# Fitting a helical minibinder to arginine decarboxylase

A surface that mixes exposed hydrocarbon with amides and charges of both signs poses an awkward problem in recognition. A partner must cover the nonpolar patches while compensating any polar group that it shields from water. The site considered here, on arginine decarboxylase from Enterobacteriaceae, is such a surface, built from helices and the loops between them.

The target sequence, which may represent one domain of the enzyme: MMKVLIVESEFLHQDTWVGNAVERLADALSQQNITVIKSTSFDDGYAILSANEAIDCLMFSYQMEQPDEHLSVRQLIGKLHERQQNVPVFLLGDREKATASLDRDLLELVDEFAWILEDTADFIAGRAVAAMTRYRQQLLPPLFNALMKYSDIHEYSWAGAWTPGRRRLH

The starting design, a minibinder of 81 residues: MTEEEFRAMRERLERMLDRVYELLNKLKAKGGRATKAEREEYRRHVMRAQRSYMRLSSNLRDAGKDKEAEELYNEVSAKEV

Co-folded model of the target and the binder:
């Protein structure tokens, strides 16, 4: 079953336009048998990913008026990319808060963009399913697997004298 | 996506692979003396490069540039550790 993490501070706030829209998006994903993990902060989302939760798509809202949030977004996406390779990242935009000052460095970390209030929940959910499916089907050059094995072999030799049952350097 | 954007993504992938090989060469020179932090940094860069490849490949195919995506796959597959 595919899992989508959605980070939006207005989750569970039925008194806002964005809160209602993101709940409809979660419902649309759930109707397609996708598990939605709801998070109201980047710190909570980071903790979820750090607890070894595998996800198939990340969606988040971002507002430029909170500069320390910018660092938290980078930390979240960085944690995701450190642990998982073929996971699309969606930025959910709000036209009233989206400005020409969106950070280009942040946009390089994002795969898809959607307008949370203007795009329908079914449209956004459909794009997420398509992206998850496409990313899972891509052929990965054997170079990356070979490069990763180089890091794994050396990790065990550091442990020294030793823990039985762990793979030793070979 | 525009041709300029594709070119920028390709250049980013190339820079990421260059960084990966720089870190790989440092690990090879140290052998068993490489620290856990150094191996984790290397691992993070390998994963960034892999993700950059997958994004570029996916965007090429979405734009109907399947031949370019195949050429990219072959070019990267020819690289050695």
């Amino acid at each position: 079953m595919m899992k989508v993490l959605i980070v939006e501070s207005e989750f569970l706030h039925q008194d806002t336009w964005v809160g209602n829209a993101v709940e409809r998006l979660a419902d649309a994903l759930s109707q397609q048998n996708i598990t939605v993990i709801k998070s109201t902060s980047f710190d909570d989302g980071y903790a979820i990913l750090s607890a070894n939760e595998a996800i198939d798509c990340l969606m988040f809202s971002y507002q430029m008026e909170q500069p320390d949030e910018h660092l938290s977004v980078r930390q979240l996406i960085g944690k995701l990319h450190e642990r998982q390779q073929n996971v699309p990242v969606f930025l959910l935009g709000d036209r009233e808060k989206a400005t020409a000052s969106l950070d280009r460095d942040l946009l390089e970390l994002v795969d898809e963009f959607a307008w949370i209030l203007e795009d329908t929940a079914d449209f956004i959910a459909g794009r997420a399913v398509a992206a998850m499916t496409r990313y899972r089907q891509q052929l990965l050059p054997p170079l990356f697997n070979a490069l990763m094995k180089y890091s794994d072999i050396h990790e065990y030799s550091w442990a020294g004298a030793w823990t039985p049952g762990r793979r030793r350097l070979h | 996506m525009t041709e300029e954007e594709f070119r920028a993504m390709r250049e980013r992938l190339e820079r990421m692979l260059d960084r990966v090989y720089e870190l790989l060469n440092k690990l090879k020179a140290k052998g068993g003396r490489a620290t856990k932090a150094e191996r984790e940094e290397y691992r993070r860069h390998v994963m960034r490069a892999q993700r950059s490849y997958m994004r570029l490949s996916s965007n090429l195919r979405d734009a109907g540039k399947d031949k370019e995506a195949e050429e990219l796959y072959n070019e990267v597959s020819a690289k050695e550790v």

All structures here are computed, and every verdict on binding is a prediction from a modeled interface, not a measurement. Each step makes one or two substitutions in the binder and is compared with the current lead, the best design up to that point. The starting design is the first lead, although it has no reliable placement on the target.

## Step 1: R55->I and K79->Q

Together, R55->I and K79->Q make no appreciable difference to the prediction. Both remove a positive charge, one from the binder's second helix and one from the loop near its C terminus. Neither version docks convincingly, so there are no dependable contacts to compare. The starting design remains the lead.

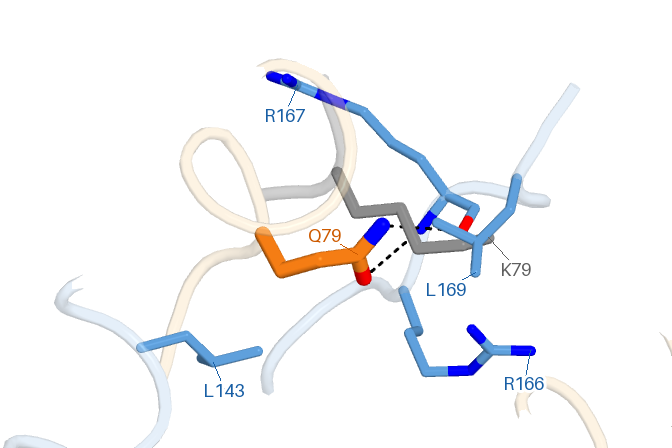
K79->Q near target L143, R166, R167 and L169, with the old side chain in gray, the new one in orange and target residues in blue. Each close-up shows one of several predicted models, with close polar atoms joined by dashes; some don't hold up in repeat predictions, and the text doesn't count them.

## Step 2: R43->N

R43->N is predicted to be neutral. A long cation on the second helix becomes a short amide, and the binder still has no settled position. A tie between two uncertain complexes says little about what a residue could do in a formed interface. The substitution is not kept.

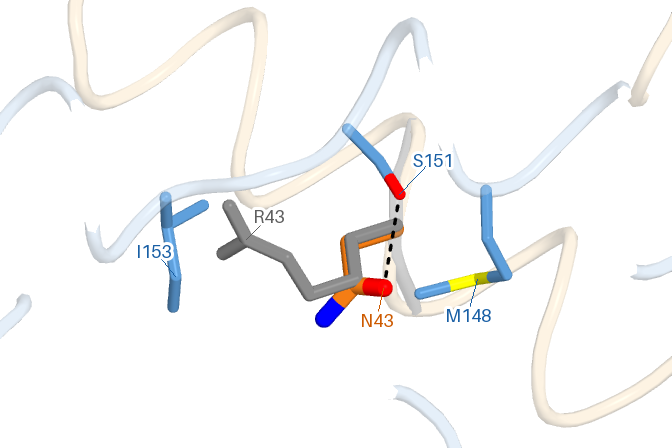
R43->N beside target M148, S151 and I153, with the old binder laid onto the new pose.

## Step 3: S57->N and D62->A

The design with S57->N and D62->A comes out ahead in the prediction. A well-defined complex now appears, with both positions on the second helix near the target. Binder N57 lies against target Q138 and hydrogen bonds to it, while binder A62 just grazes target R134.

Asparagine reaches farther than serine, and its amide can both donate and accept hydrogen bonds, which suits a glutamine partner. Alanine favors a helix more than aspartate does. Either effect could matter, and the pair does not separate them. Both substitutions enter the current lead.

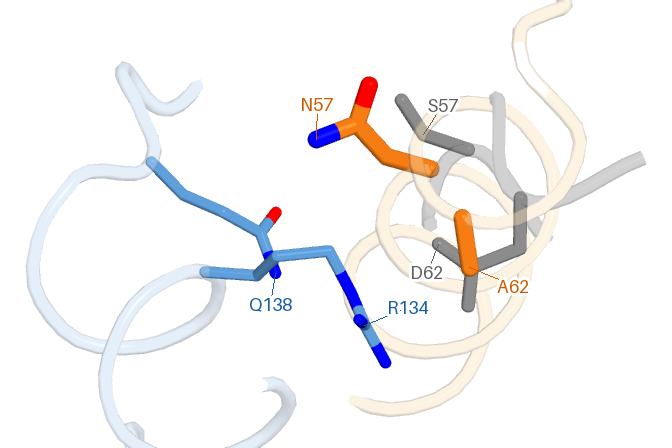
S57->N and D62->A with target R134 and Q138.

## Step 4: R51->Y and N57->V

R51->Y combined with N57->V is predicted to be very harmful. In the current lead, binder R51 rests on target H81, hydrogen bonds to the backbone of target Q85 and V87, and forms a salt bridge with target D111. The variant has no trustworthy placement at all.

Tyrosine cannot reproduce arginine's charge or its fan of hydrogen-bond donors, and valine has no polar group to offer target Q138. Either loss on the second helix could account for the result. Both substitutions are discarded.

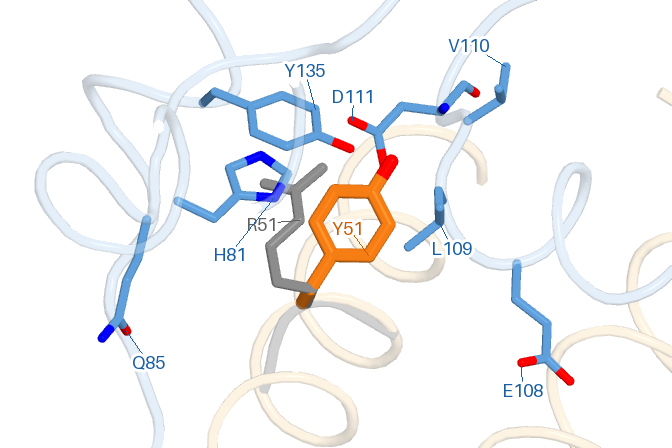
R51->Y among target H81, Q85, E108, L109, V110, D111 and Y135, with the variant laid onto the earlier design's pose.

## Step 5: R61->E

With R61->E, the design is predicted to bind much better. This second-helix position makes only glancing contact with target R134, before and after. Elsewhere, binder R51 gains packing against target Q85.

The direct contacts do not explain so large an effect, and no salt bridge to R134 appears. A plausible inference is electrostatic: a positive charge near the target's arginine gives way to a negative one, and charges interact without touching. E61 is carried forward.

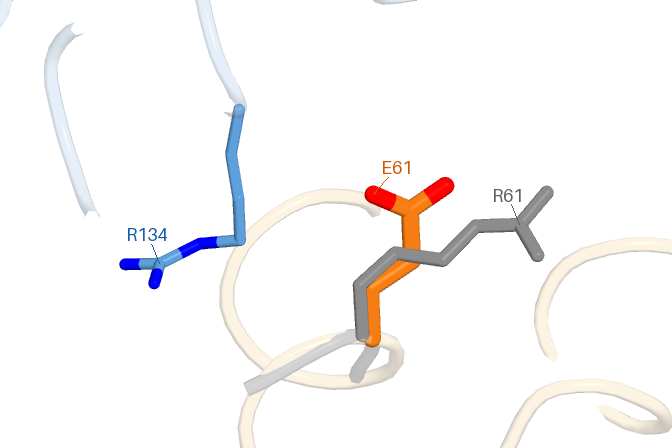
R61->E beside target R134.

## Step 6: R33->K and R55->N

The pairing of R33->K with R55->N falls far behind in the prediction. Binder position 33 lies in a loop and has no lasting target contact with either residue. Binder R55, on the second helix, hydrogen bonds to the backbone of target E108 and V110, and both packs against and forms a salt bridge with target D111. N55 merely brushes target D111 and Y135.

Nearby contacts also lapse: binder R51 and M54 stop packing on target Q85, and binder N57 loses its hydrogen bond to target Q138. Position 55 is the likelier cause, since asparagine is short and uncharged, though it is not tested alone. The lead is unchanged.

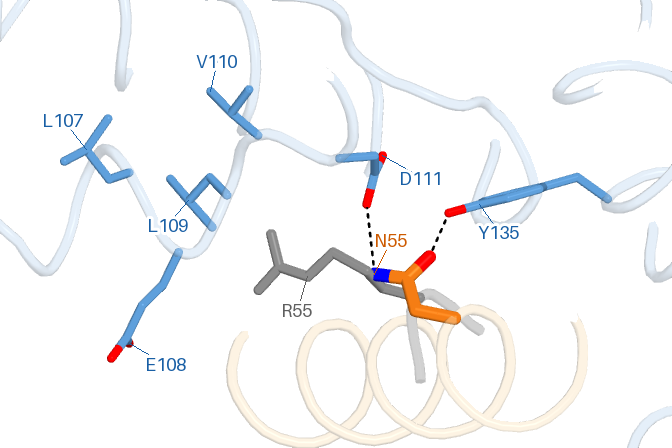
R55->N facing target L107, E108, L109, V110, D111 and Y135.

## Step 7: L24->V and R55->K

L24->V and R55->K are together predicted to be helpful. On the first helix, the smaller V24 packs against target Y150 just as leucine does. Binder K55 hydrogen bonds to the backbone of target L107 and V110, giving up arginine's contacts with target E108 and D111. Binder R39 also loses its packing on target H154, and binder Y73 its packing on target L140.

The contacts give no clear reason for the gain, and neither substitution can claim it alone. Lysine does retain the charge and much of the reach that asparagine lacks, which suggests that donating hydrogen bonds to this stretch of backbone matters more than the salt bridge. Both substitutions join the current lead.

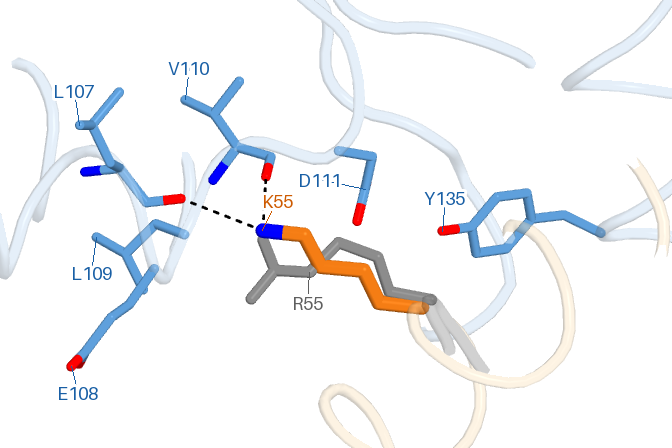
R55->K facing target L107, E108, L109, V110, D111 and Y135.

## Step 8: E5->D

E5->D is predicted to be harmless, but no improvement. It shortens an acidic side chain early in the first helix, where neither residue makes steady contact with the target. The current lead keeps E5.

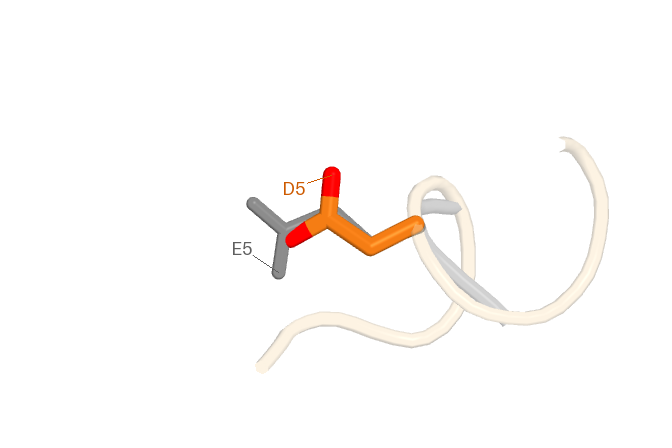
E5->D, with no target residue close enough to be drawn.

## Step 9: E61->R

E61->R is predicted to bind far worse. Once again, either side chain only skims target R134. Reversing step 5 in a slightly different background reverses its outcome, which supports the inference that charge matters here even with little direct contact. E61 stays.

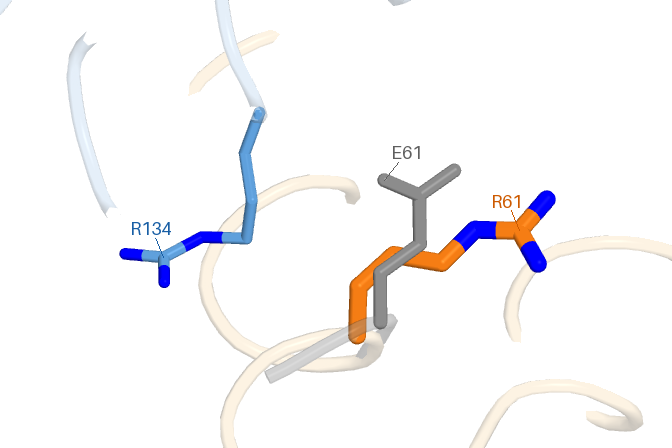
E61->R beside target R134.

## Step 10: V46->F and M54->Q

The variant carrying V46->F and M54->Q comes out well behind in the prediction. Both sites are on the second helix. Binder F46 keeps valine's packing on target L147 and M148 and adds target F144. Binder M54 packs against target Q85, N86, Y135 and Q138. Q54 retains the last two and a backbone hydrogen bond to Q138, reaches target L140 and hydrogen bonds to N86, but leaves Q85.

Other packing is lost: binder Y42 on target L147, binder R43 on target M148, and binder R51 on target Q85. The bulky ring may displace its neighbors, or the amide may fit less well than methionine's nonpolar chain. New contacts can evidently come at the expense of existing ones. Neither substitution is kept.

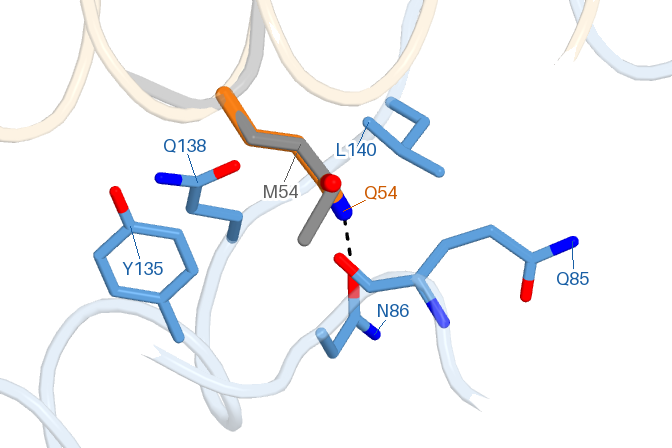
M54->Q among target Q85, N86, Y135, Q138 and L140.

## Step 11: L60->W

L60->W is predicted to do substantial harm. Binder L60, on the second helix, has no consistent target contact, yet with tryptophan the complex is no longer well defined. Interface contacts do not explain this. The large indole may disturb the packing of the binder's own helices. L60 is retained.

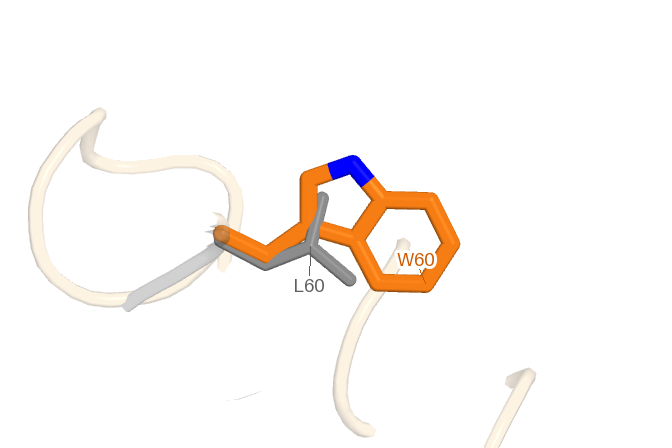
L60->W, with the variant laid onto the earlier design's pose and no target residue close enough to be drawn.

## Step 12: E5->D and K79->R

The prediction is essentially unmoved by E5->D with K79->R. Binder position 5 again stays clear of the target, while R79 in the terminal loop lies against target L143 as lysine does. Both side chains have a hydrocarbon stem that could serve this purpose. The current lead stands.

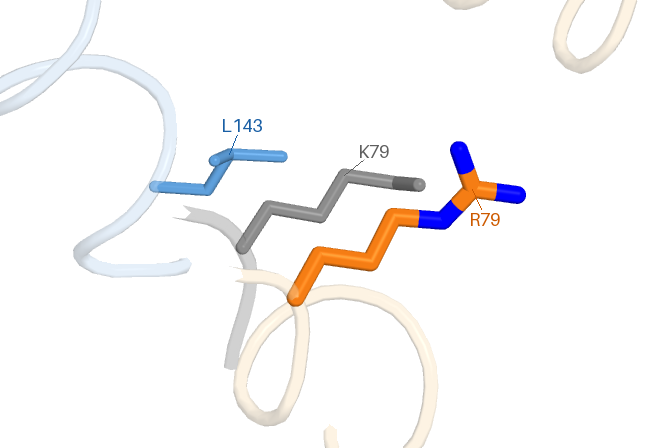
K79->R beside target L143.

## Step 13: S58->D

S58->D leaves the design far behind in the prediction. Binder S58, on the second helix, packs against target Y135 and forms hydrogen bonds with target R134, including one through backbone. Aspartate keeps the packing and makes a salt bridge with R134, but also sits close to the like charge of target E112. Binder N57 loses its packing on target Q138, while binder Y73 regains target L140.

Repulsion and the cost of stripping water from a carboxylate probably outweigh the new ion pair. The acid that suits position 61 is thus disfavored about one helical turn away. S58 stays.

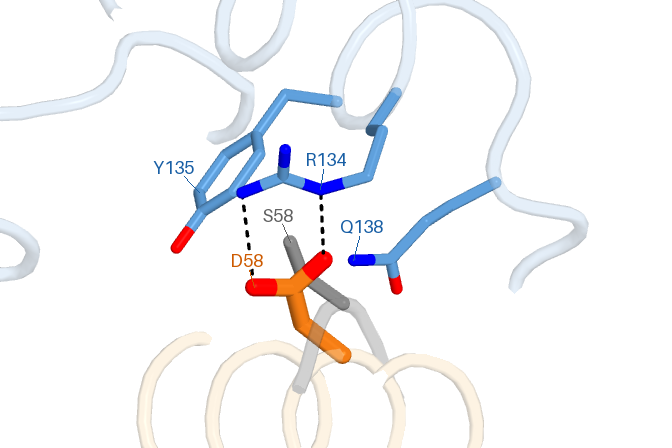
S58->D with target R134, Y135 and Q138.

## Step 14: M54->N

The variant with M54->N is predicted to bind much worse. Methionine's contacts with target Q85, N86, Y135 and Q138 give way to a complex with no reliable arrangement. Asparagine is probably too short and polar to span these residues. This isolates position 54 as sensitive and fits the result with glutamine in step 10, without clearing V46->F. Methionine is kept.

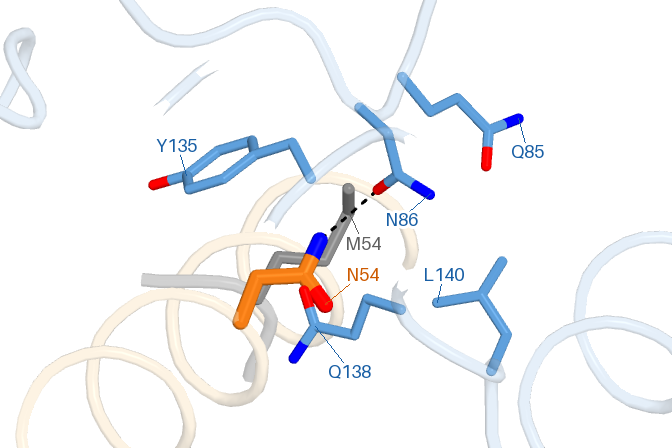
M54->N among target Q85, N86, Y135, Q138 and L140.

## Step 15: R43->S

R43->S is predicted to be strongly harmful. Binder R43 lies along target M148 and S151 and hydrogen bonds to S151, whereas serine scarcely reaches either. Arginine seems to serve through both its long stem and its polar tip. The tie on shortening this residue in step 2 arose when there was no defined interface to lose. R43 remains.

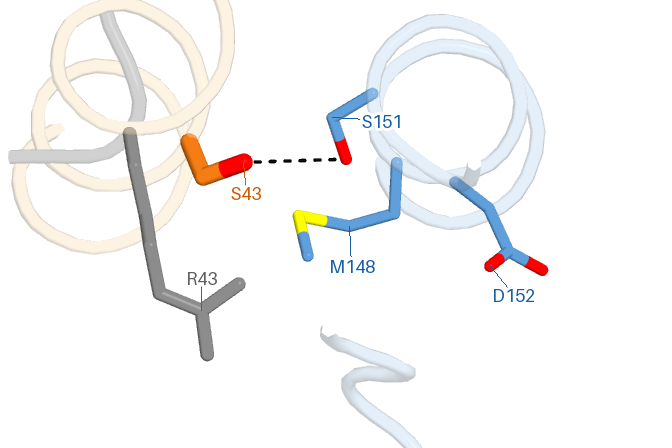
R43->S near target M148, S151 and D152.

## Step 16: V46->A and M47->E

Together, V46->A and M47->E come out far behind in the prediction. Binder A46 still touches target M148 but loses target L147. Its neighbor on the second helix, M47, packs on target E82 and Q85, while E47 lies against target M148 instead. Binder Q50 gains packing on target M148 and binder R51 a hydrogen bond to the backbone of target V87, but R43 and R51 lose their packing on target M148 and Q85, respectively.

Alanine may leave the nonpolar patch underfilled, and glutamate may be repelled by target E82. The two effects are not separated, and both substitutions are dropped.

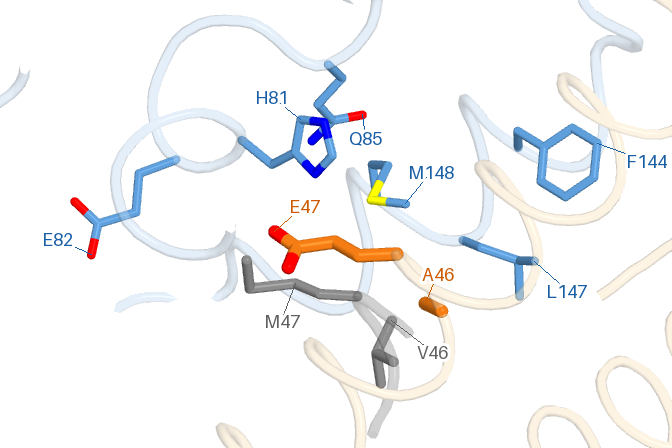
M47->E and V46->A with target H81, E82, Q85, F144, L147 and M148.

## The resulting design

The best design overall is the lead from step 7, carrying L24->V, R55->K, S57->N, R61->E and D62->A. It has a confidently modeled interface and is predicted to bind far better than the starting design.

Its sequence: MTEEEFRAMRERLERMLDRVYELVNKLKAKGGRATKAEREEYRRHVMRAQRSYMKLNSNLEAAGKDKEAEELYNEVSAKEV

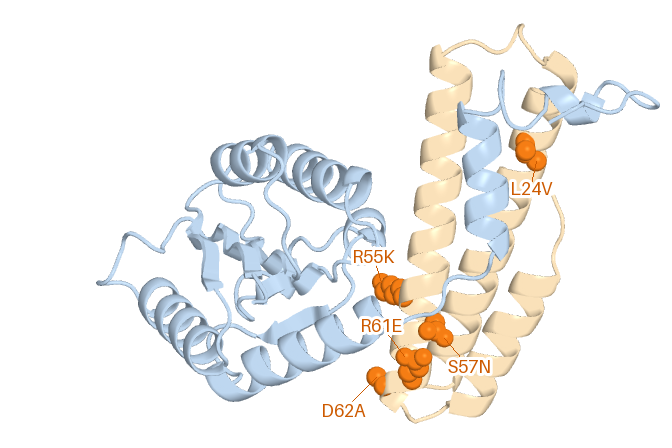
The whole final complex, with the target in pale blue, the binder in pale orange and the side chains that differ from the start as orange spheres.

## What this target wants from a binder

The predictions favor an interface carried by the binder's second helix. At one end, binder Y42, V46, Q50 and Y53 cover the largely nonpolar target stretch from L140 to S151. Binder V20 and V24 on the first helix, Y73 and V76 on the third, and the terminal V81 extend that cover, although most of these are untested. Position 43 favors a long side chain with a polar tip, and position 54 a flexible, nonpolar methionine. Valine at 46 and methionine at 47 are also preferred, on the evidence of paired substitutions.

Toward the acidic region around target E108 and D111, the predictions favor long cations. Binder R51 and K55 donate hydrogen bonds to the target backbone, while binder R12 and R48 pair with target E108. Near target R134 and Q138, the favored binder residues are an amide at 57, a small neutral hydroxyl at 58 and an acid at 61, with alanine at 62. Single substitutions support the choices at 58 and 61, whereas those at 51, 55, 57 and 62 rest on pairs.

The predictions argue against short polar residues at binder positions 43 and 54, and probably 55, and against aspartate at 58, tryptophan at 60 and arginine at 61. Conservative exchanges at 5 and 79 make little difference. On this mixed surface, a charge is best judged against all of its neighbors, and a new contact against those it displaces.